Scientist: The target is a DUF6810 domain-containing protein from Chloroflexota.

Target sequence: MRTLQTTALAIFAIASLVACNSTTKTGVEQDGQFPRITANLEKFTIEDFLSLGFKMAKDYDVEGLTAAQSAIYGFWKPLGDESVDYEIRFYASHDDAIENGIYFADEVTGDNALLSDKDVTWKEGTRDRRTSGFTQNGGGGSLAPKYADYIIYANVIVLCQGRDKNQSIERCGAIITALK

Starting minibinder: MDELKKQFQELLNDADLTPEQRRQVHEGKSLYENGEMGDKAEDFILYLKKHFDEEKTAPLIEELKKYQQ

Here is the predicted structure of the unmutated complex.
């Protein structure tokens, strides 16, 4: 019994570790642990996002956004009900996104985001990356970042509206998952 | 006559607006009528694009873009 329980414990521990990696991700709780960086050879396009019902609000001029082929800002409903703000930057490859895109994404996301044209390297969309907006509490002139974090998946960098990094990553994971 | 004011009123006549949508359209109309819209027009256009079907708001958005200049 102790020997079988030790073998069963080791099997349960191994299976639990594997199952914890698998079973901690329930289908209901959507992947709030979606990886920030996923390397692969997929190549997403603007059309792929439009096919999901992404509402493009702006198509940015990427001059000065090193190596980016295009960048769009718009709205998508991760849960089918409330629209969430997204910015999507497209690169020729995952390596291009990693090598050239991280600096620019870091510059405008999270607690240390630069929110002024004077401070940012790429100025297109600076106003759109602040939590300013037409709402009863969010009038223009807010100095808070709209995007708490971003992901890099294949050839795209996705900035996702969120109150904190966890919510941003969850919403980023939702739109990538829908692409599949 | 003021085409922008007309388009605000036509949107507000839509019985299917949610209470929040209706409140925000009233707020935008009030800002416009009081001369206080200013640089909030772009933010209001983005709100309309985010929260309404395009068919409902396209005429209002077209007039608001003229106001932005």
């Amino acid at each position: 019994m102790r020997t079988l329980q030790t073998t069963a414990l080791a099997i349960f521990a191994i299976a639990s570790l594997v199952a914890c990696n698998s079973t901690t991700k329930t289908g209901v709780e959507q992947d709030g642990q979606f990886p920030r960086i996923t390397a692969n050879l997929e190549k997403f396009t603007i059309e792929d996002f439009l096919s999901l019902g992404f509402k493009m609000a702006k198509d940015y001029d990427v001059e000065g956004l090193t190596a980016a082929q295009s960048a769009i800002y718009g709205f998508w409903k991760p849960l089918g009900d409330e629209s969430v703000d997204y910015e999507i930057r497209f690169y020729a490859s995952h390596d291009d996104a990693i090598e050239n895109g991280i600096y620019f994404a870091d510059e405008v996301t999270g607690d240390n985001a630069l929110l002024s044209d004077k401070d940012v390297t790429w100025k297109e969309g600076t106003r759109d990356r602040r939590t300013s907006g037409f709402t009863q509490n969010g009038g223009g002139g807010s100095l808070a970042p709209k995007y708490a974090d971003y992901i890099i998946y294949a050839n795209v960098i996705v900035l996702c509206q969120g109150r904190d990094k966890n919510q941003s990553i969850e919403r980023c994971g939702a739109i990538i998952t829908a692409l599949k | 006559m003021d085409e922008l004011k007309k388009q605000f009123q036509e949107l507000l006549n839509d019985a299917d607006l949610t209470p929040e949508q209706r409140r925000q359209v009233h707020e935008g109309k009030s800002l416009y009528e009081n001369g206080e819209m200013g640089d909030k027009a772009e933010d209001f256009i983005l709100y309309l694009k985010k929260h309404f079907d395009e068919e409902k708001t396209a005429p209002l958005i077209e007039e608001l873009k003229k106001y932005q200049q």

All structures and binding effects here are computed, not measured, and may be mistaken.

The first step changes the binder's D to Q at position 43 and E to D at 54. D43, in helix 3, pairs with target R127 and touches F134; E54, in helix 4, has no steady partner. Does predicted affinity go up or down?

Colleague: Up, so this becomes the parent sequence. Q43 rests against R127 and hydrogen-bonds to target S132. D54 forms a salt bridge with target K55, perhaps because the shorter acid is better placed.

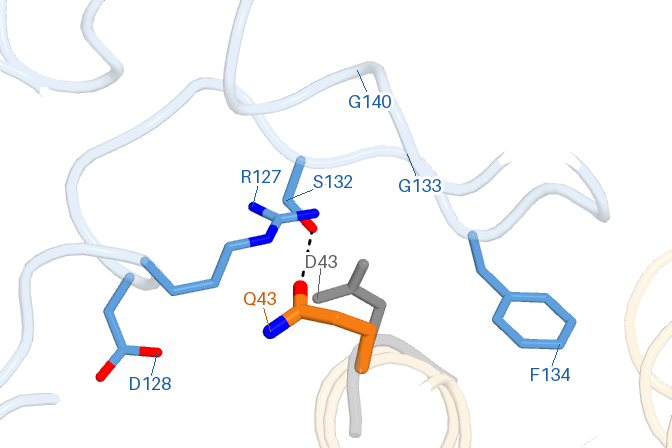
D to Q at 43 near target R127 and S132, with the old side chain gray, the new orange and the target blue. Each close-up shows one of several predicted models, with close polar atoms joined by dashes; the text follows the consensus of the predictions, so the two can differ.

Scientist: Next come Q to Y at 43 and K to R at 50. K50, in helix 3, touches target F75, pairs with D85, and hydrogen-bonds to S83 and Q161. Would the modelled grip loosen?

Colleague: Yes, it loosens. Y43 hydrogen-bonds to R127. R50 keeps D85 but loses Q161 and approaches target K146, whose like charge may repel it.

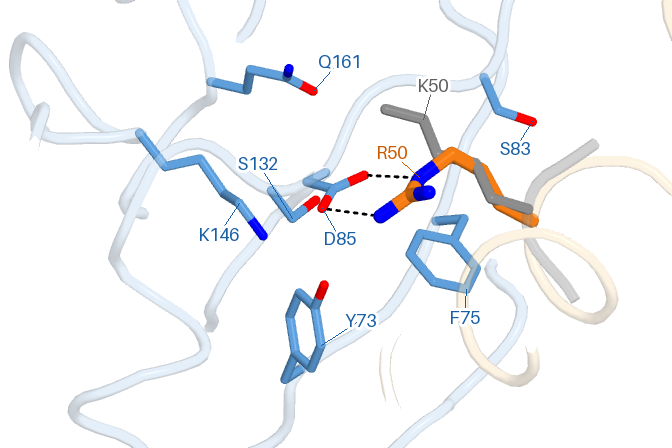
K to R at 50, with target D85, K146 and Q161.

Scientist: Take G to A at 28, in helix 2, where glycine grazes target F134, and Q back to D at 43, giving up the S132 bond. Do we lose predicted affinity?

Colleague: No, it is about the same, and the parent stays. A28 meets F134 and D43 regains its salt bridge, though D54 lies less snugly against K55. This suggests position 54 mattered more in the first step.

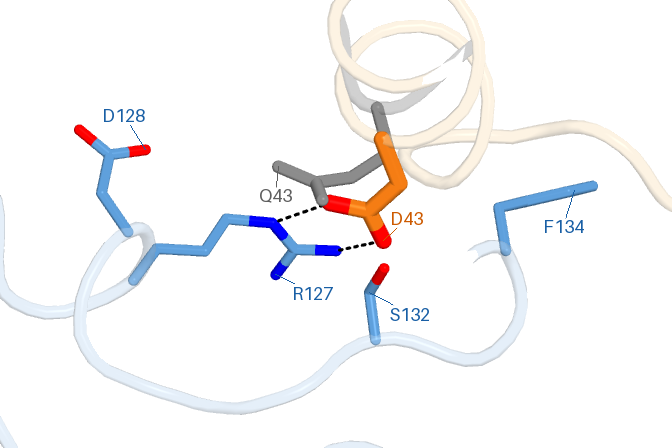
Q to D at 43, with target R127 and S132.

Scientist: Now L to F at 46, in helix 3 against target Y73, and K to Q at 50, the partner of D85. The predicted consequence?

Colleague: Decline, and a steep one. No reliable binding arrangement emerges. Neutral glutamine cannot form the salt bridge, and phenylalanine may crowd Y73.

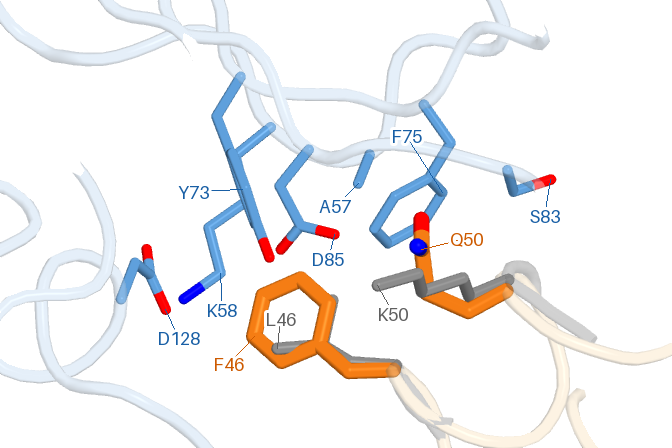
Changes at 46 and 50 overlaid on the parent's pose, with target Y73 and D85.

Scientist: Consider K to T at 40, K to E at 50 and F to H at 52. K40, in helix 3, skims target F134 and G138; F52, in a loop, makes a backbone bond to K55. Is predicted binding increased, decreased or unchanged?

Colleague: Greatly decreased, with the binder's placement uncertain. An acid facing target D85 is my main suspect.

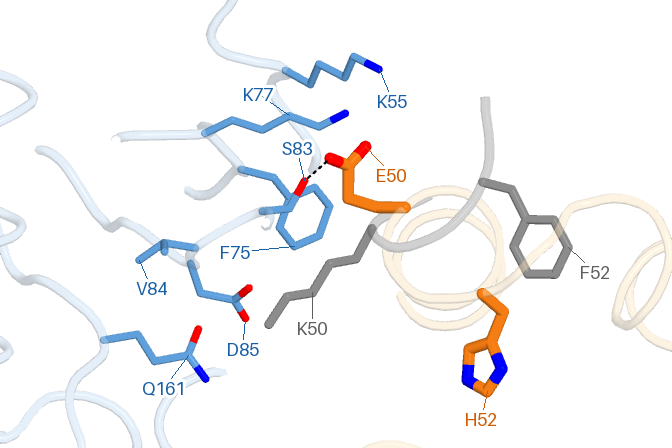
K to E at 50 and F to H at 52, with target K55 and D85.

Scientist: Should L to M at 46 with K to Q at 49 be avoided? L46 touches Y73; K49, also in helix 3, touches F75 and makes a backbone bond to K55.

Colleague: Yes, predicted binding drops. Yet M46 reaches target A57, K58, Y73 and F75, and Q49 keeps the old contacts, so contacts don't explain it.

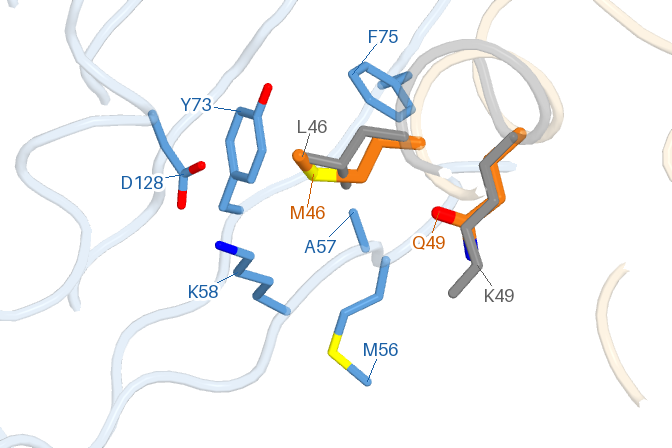
L to M at 46 and K to Q at 49, with target Y73 and F75.

Scientist: Binder L31, in helix 2, and F44, in helix 3, both touch target F134. Which way do L to N at 31 and F to M at 44 push expected affinity?

Colleague: Neither direction, it seems. N31 hydrogen-bonds to target N137 and M44 meets Q136, possibly offsetting their lost F134 contacts and Q43's lost S132 bond.

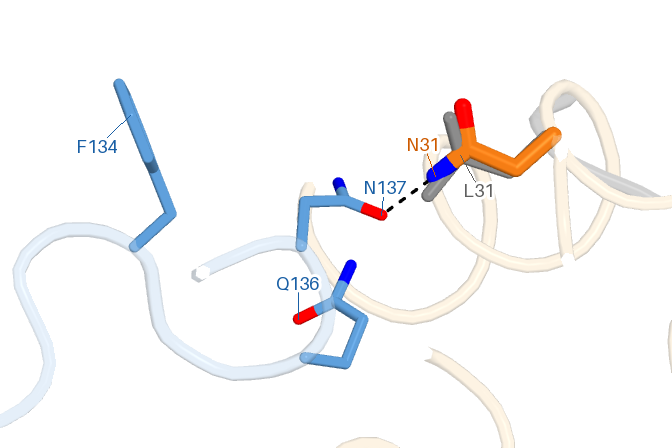
L to N at 31, with target F134 and N137.

Scientist: At those same F134 neighbors, try L to F at 31 and F to N at 44, plus E to K at 36, a loop position without contacts. Would the modelled grip weaken?

Colleague: Yes. F31 and K36 find no steady partner, and N44 only brushes F134. Binder D39 gains a salt bridge to R127, but Q43 loses its S132 bond. Uncompensated loss of hydrophobic cover on F134 is the likely cost.

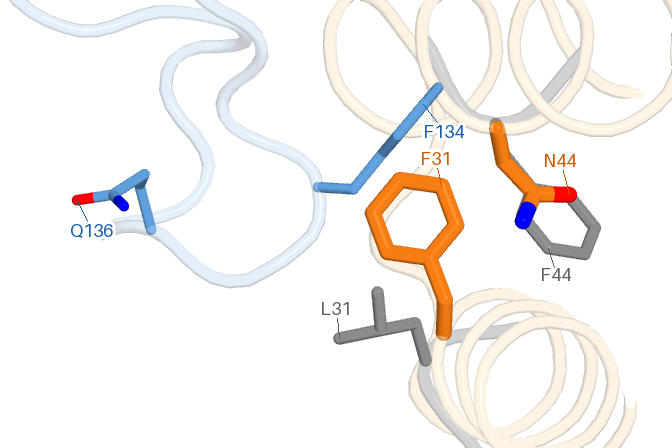
L to F at 31 and F to N at 44, with target F134 and Q136.

Scientist: Binder E42, in helix 3, pairs with target K58 but sits near acidic D128. With E to Y at 42 and F to W at 44, beside F134, do we lose predicted affinity?

Colleague: Yes, it falls sharply, and no dependable complex is modelled. Tyrosine forfeits the charge pair, and either larger ring might fit poorly.

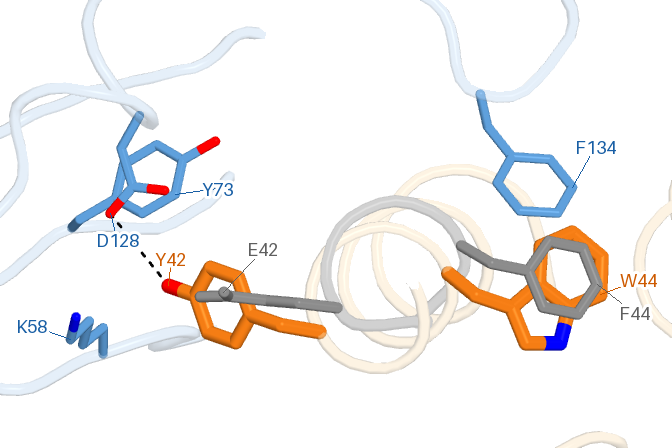
E to Y at 42 and F to W at 44, with target K58 and F134.

Scientist: A verdict on the prediction on K to R at 49, beside target F75, with K to E at 50, facing D85?

Colleague: Decline, a large one, leaving the docking unresolved. Retaining positive charge next door apparently cannot make up for reversing it at 50.

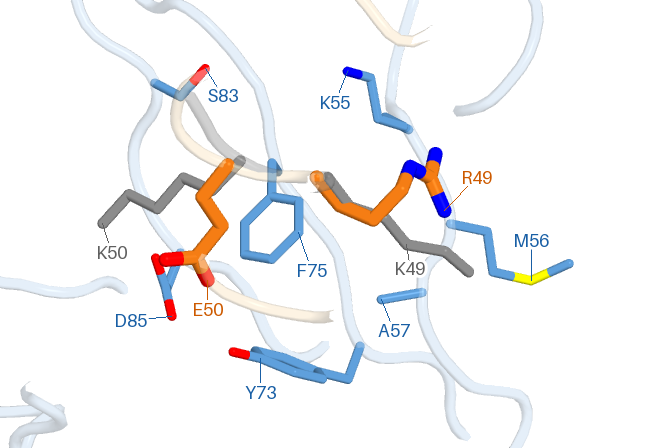
Changes at 49 and 50 overlaid on the parent's pose, with target F75 and D85.

Scientist: Classify the predicted effect of G to I at 28, K to E at 50 and D to L at 54. The old residues meet target F134, D85 and K55 respectively.

Colleague: Strongly decreased, without a trustworthy placement. Both acid–lysine pairs are removed. Every variant replacing K50 fares worse, though none changes it alone.

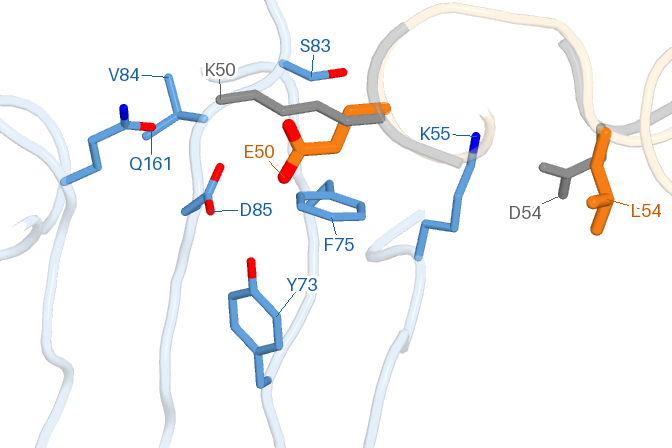
Changes at 50 and 54 overlaid on the parent's pose, with target K55 and D85.

Scientist: Should we avoid L to M at 31, against target F134, with E to D at 42, paired with K58?

Colleague: Not necessarily; the prediction is neutral, so the parent stays. M31 still covers F134 and D42 still pairs with K58, probably because each preserves the original chemistry.

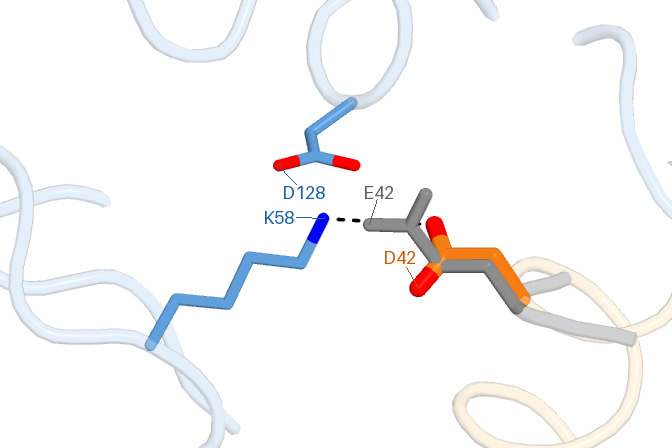
E to D at 42, with target K58 and D128.

Scientist: Now M to L at 37, K to M at 49 and E to A at 62. Only K49 has steady contacts, with target K55 and F75; 37 is in a loop and 62 in helix 4. Is predicted affinity up or down?

Colleague: Up, and all three enter the parent sequence. M49 keeps the backbone bond and nestles against K55, A57 and F75, while binder L46 gains F75. L37 and A62 make no steady contact. A nonpolar chain plausibly suits this patch better than charged lysine or polar glutamine, though its effect isn't isolated.

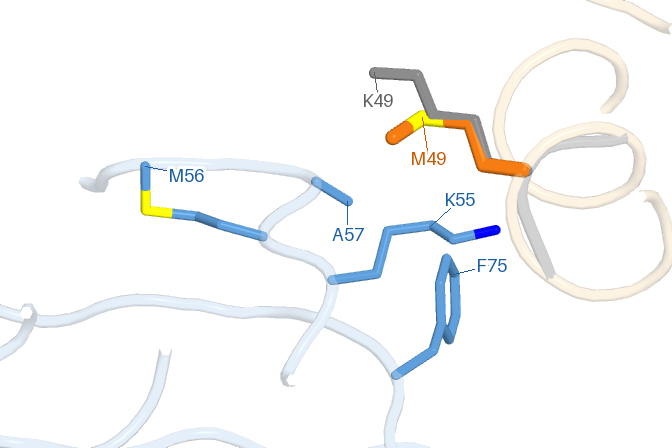
K to M at 49, with target K55, A57 and F75.

Scientist: In helix 2, H26 has no steady partner and E27 touches target F134. With H to Q at 26 and E to K at 27, would the modelled grip loosen?

Colleague: No, it tightens, and both carry forward. Q26 stays clear of the target. K27 lies against F134 and adds a hydrogen bond to its backbone, which lysine can donate and charged glutamate cannot. That may explain the gain.

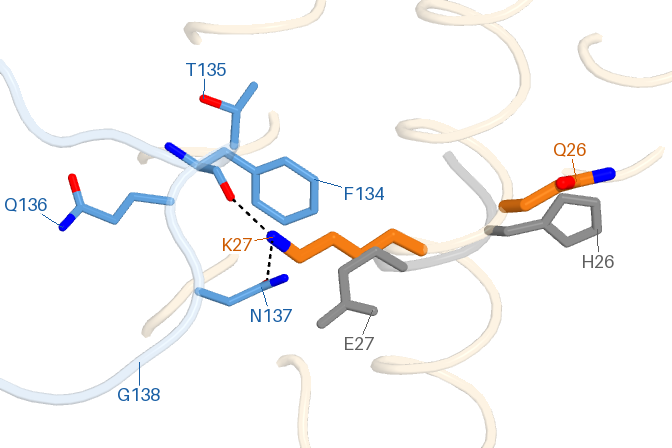
H to Q at 26 and E to K at 27, with target F134 and T135.

Scientist: Take Q to H at 24, G to V at 28 and E to Q at 42. Q24, in helix 2, touches target T135, G28 grazes F134, and E42 pairs with K58. Do we lose predicted affinity?

Colleague: Yes, heavily. H24, V28 and binder K40 gather around F134, while K27 loses its hold there and Q42 hardly reaches K58. Crowding and the missing salt bridge could both contribute.

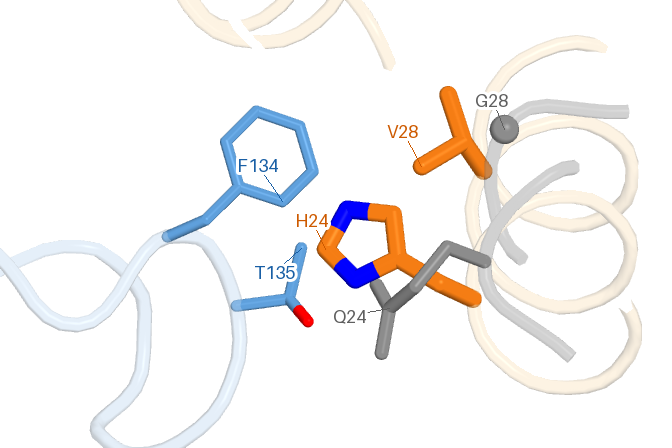
Q to H at 24 and G to V at 28, with target F134 and T135.

Scientist: Which design comes out best?

Colleague: The parent sequence carrying Q26, K27, L37, Q43, M49, D54 and A62. It is predicted to bind far better than the start, with a confidently modelled interface.

Final sequence: MDELKKQFQELLNDADLTPEQRRQVQKGKSLYENGELGDKAEQFILYLMKHFDDEKTAPLIAELKKYQQ

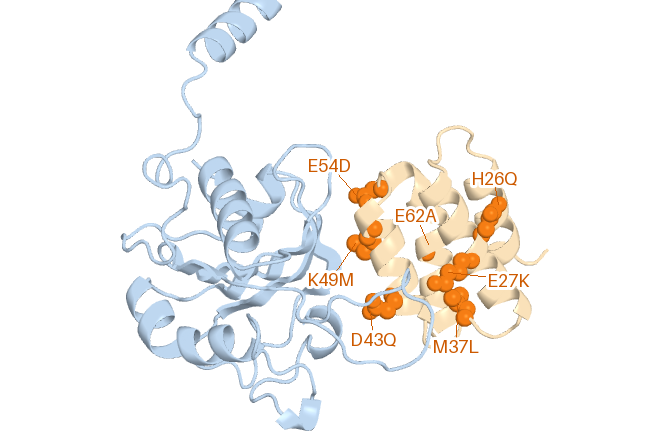
The final complex, with the target pale blue, the binder pale orange and changed side chains as orange spheres.

Scientist: What does this target want from a binder?

Colleague: The predictions favor lysine at 50 for target D85, S83 and Q161, an acid at 42 for K58, and aspartate at 54 for K55. They favor nonpolar L46 and M49 over the target's Y73 and F75 patch, with backbone bonds from 49 and 52 to K55. Around target F134, they favor K27's hydrogen bond and hydrophobic cover from L31, F44 and Y47, with some latitude at 31 and 44. Position 43 accepts Q or D. Judging from combined changes, they disfavor replacing K50, removing the charge at 42, and putting anything larger than alanine at 28.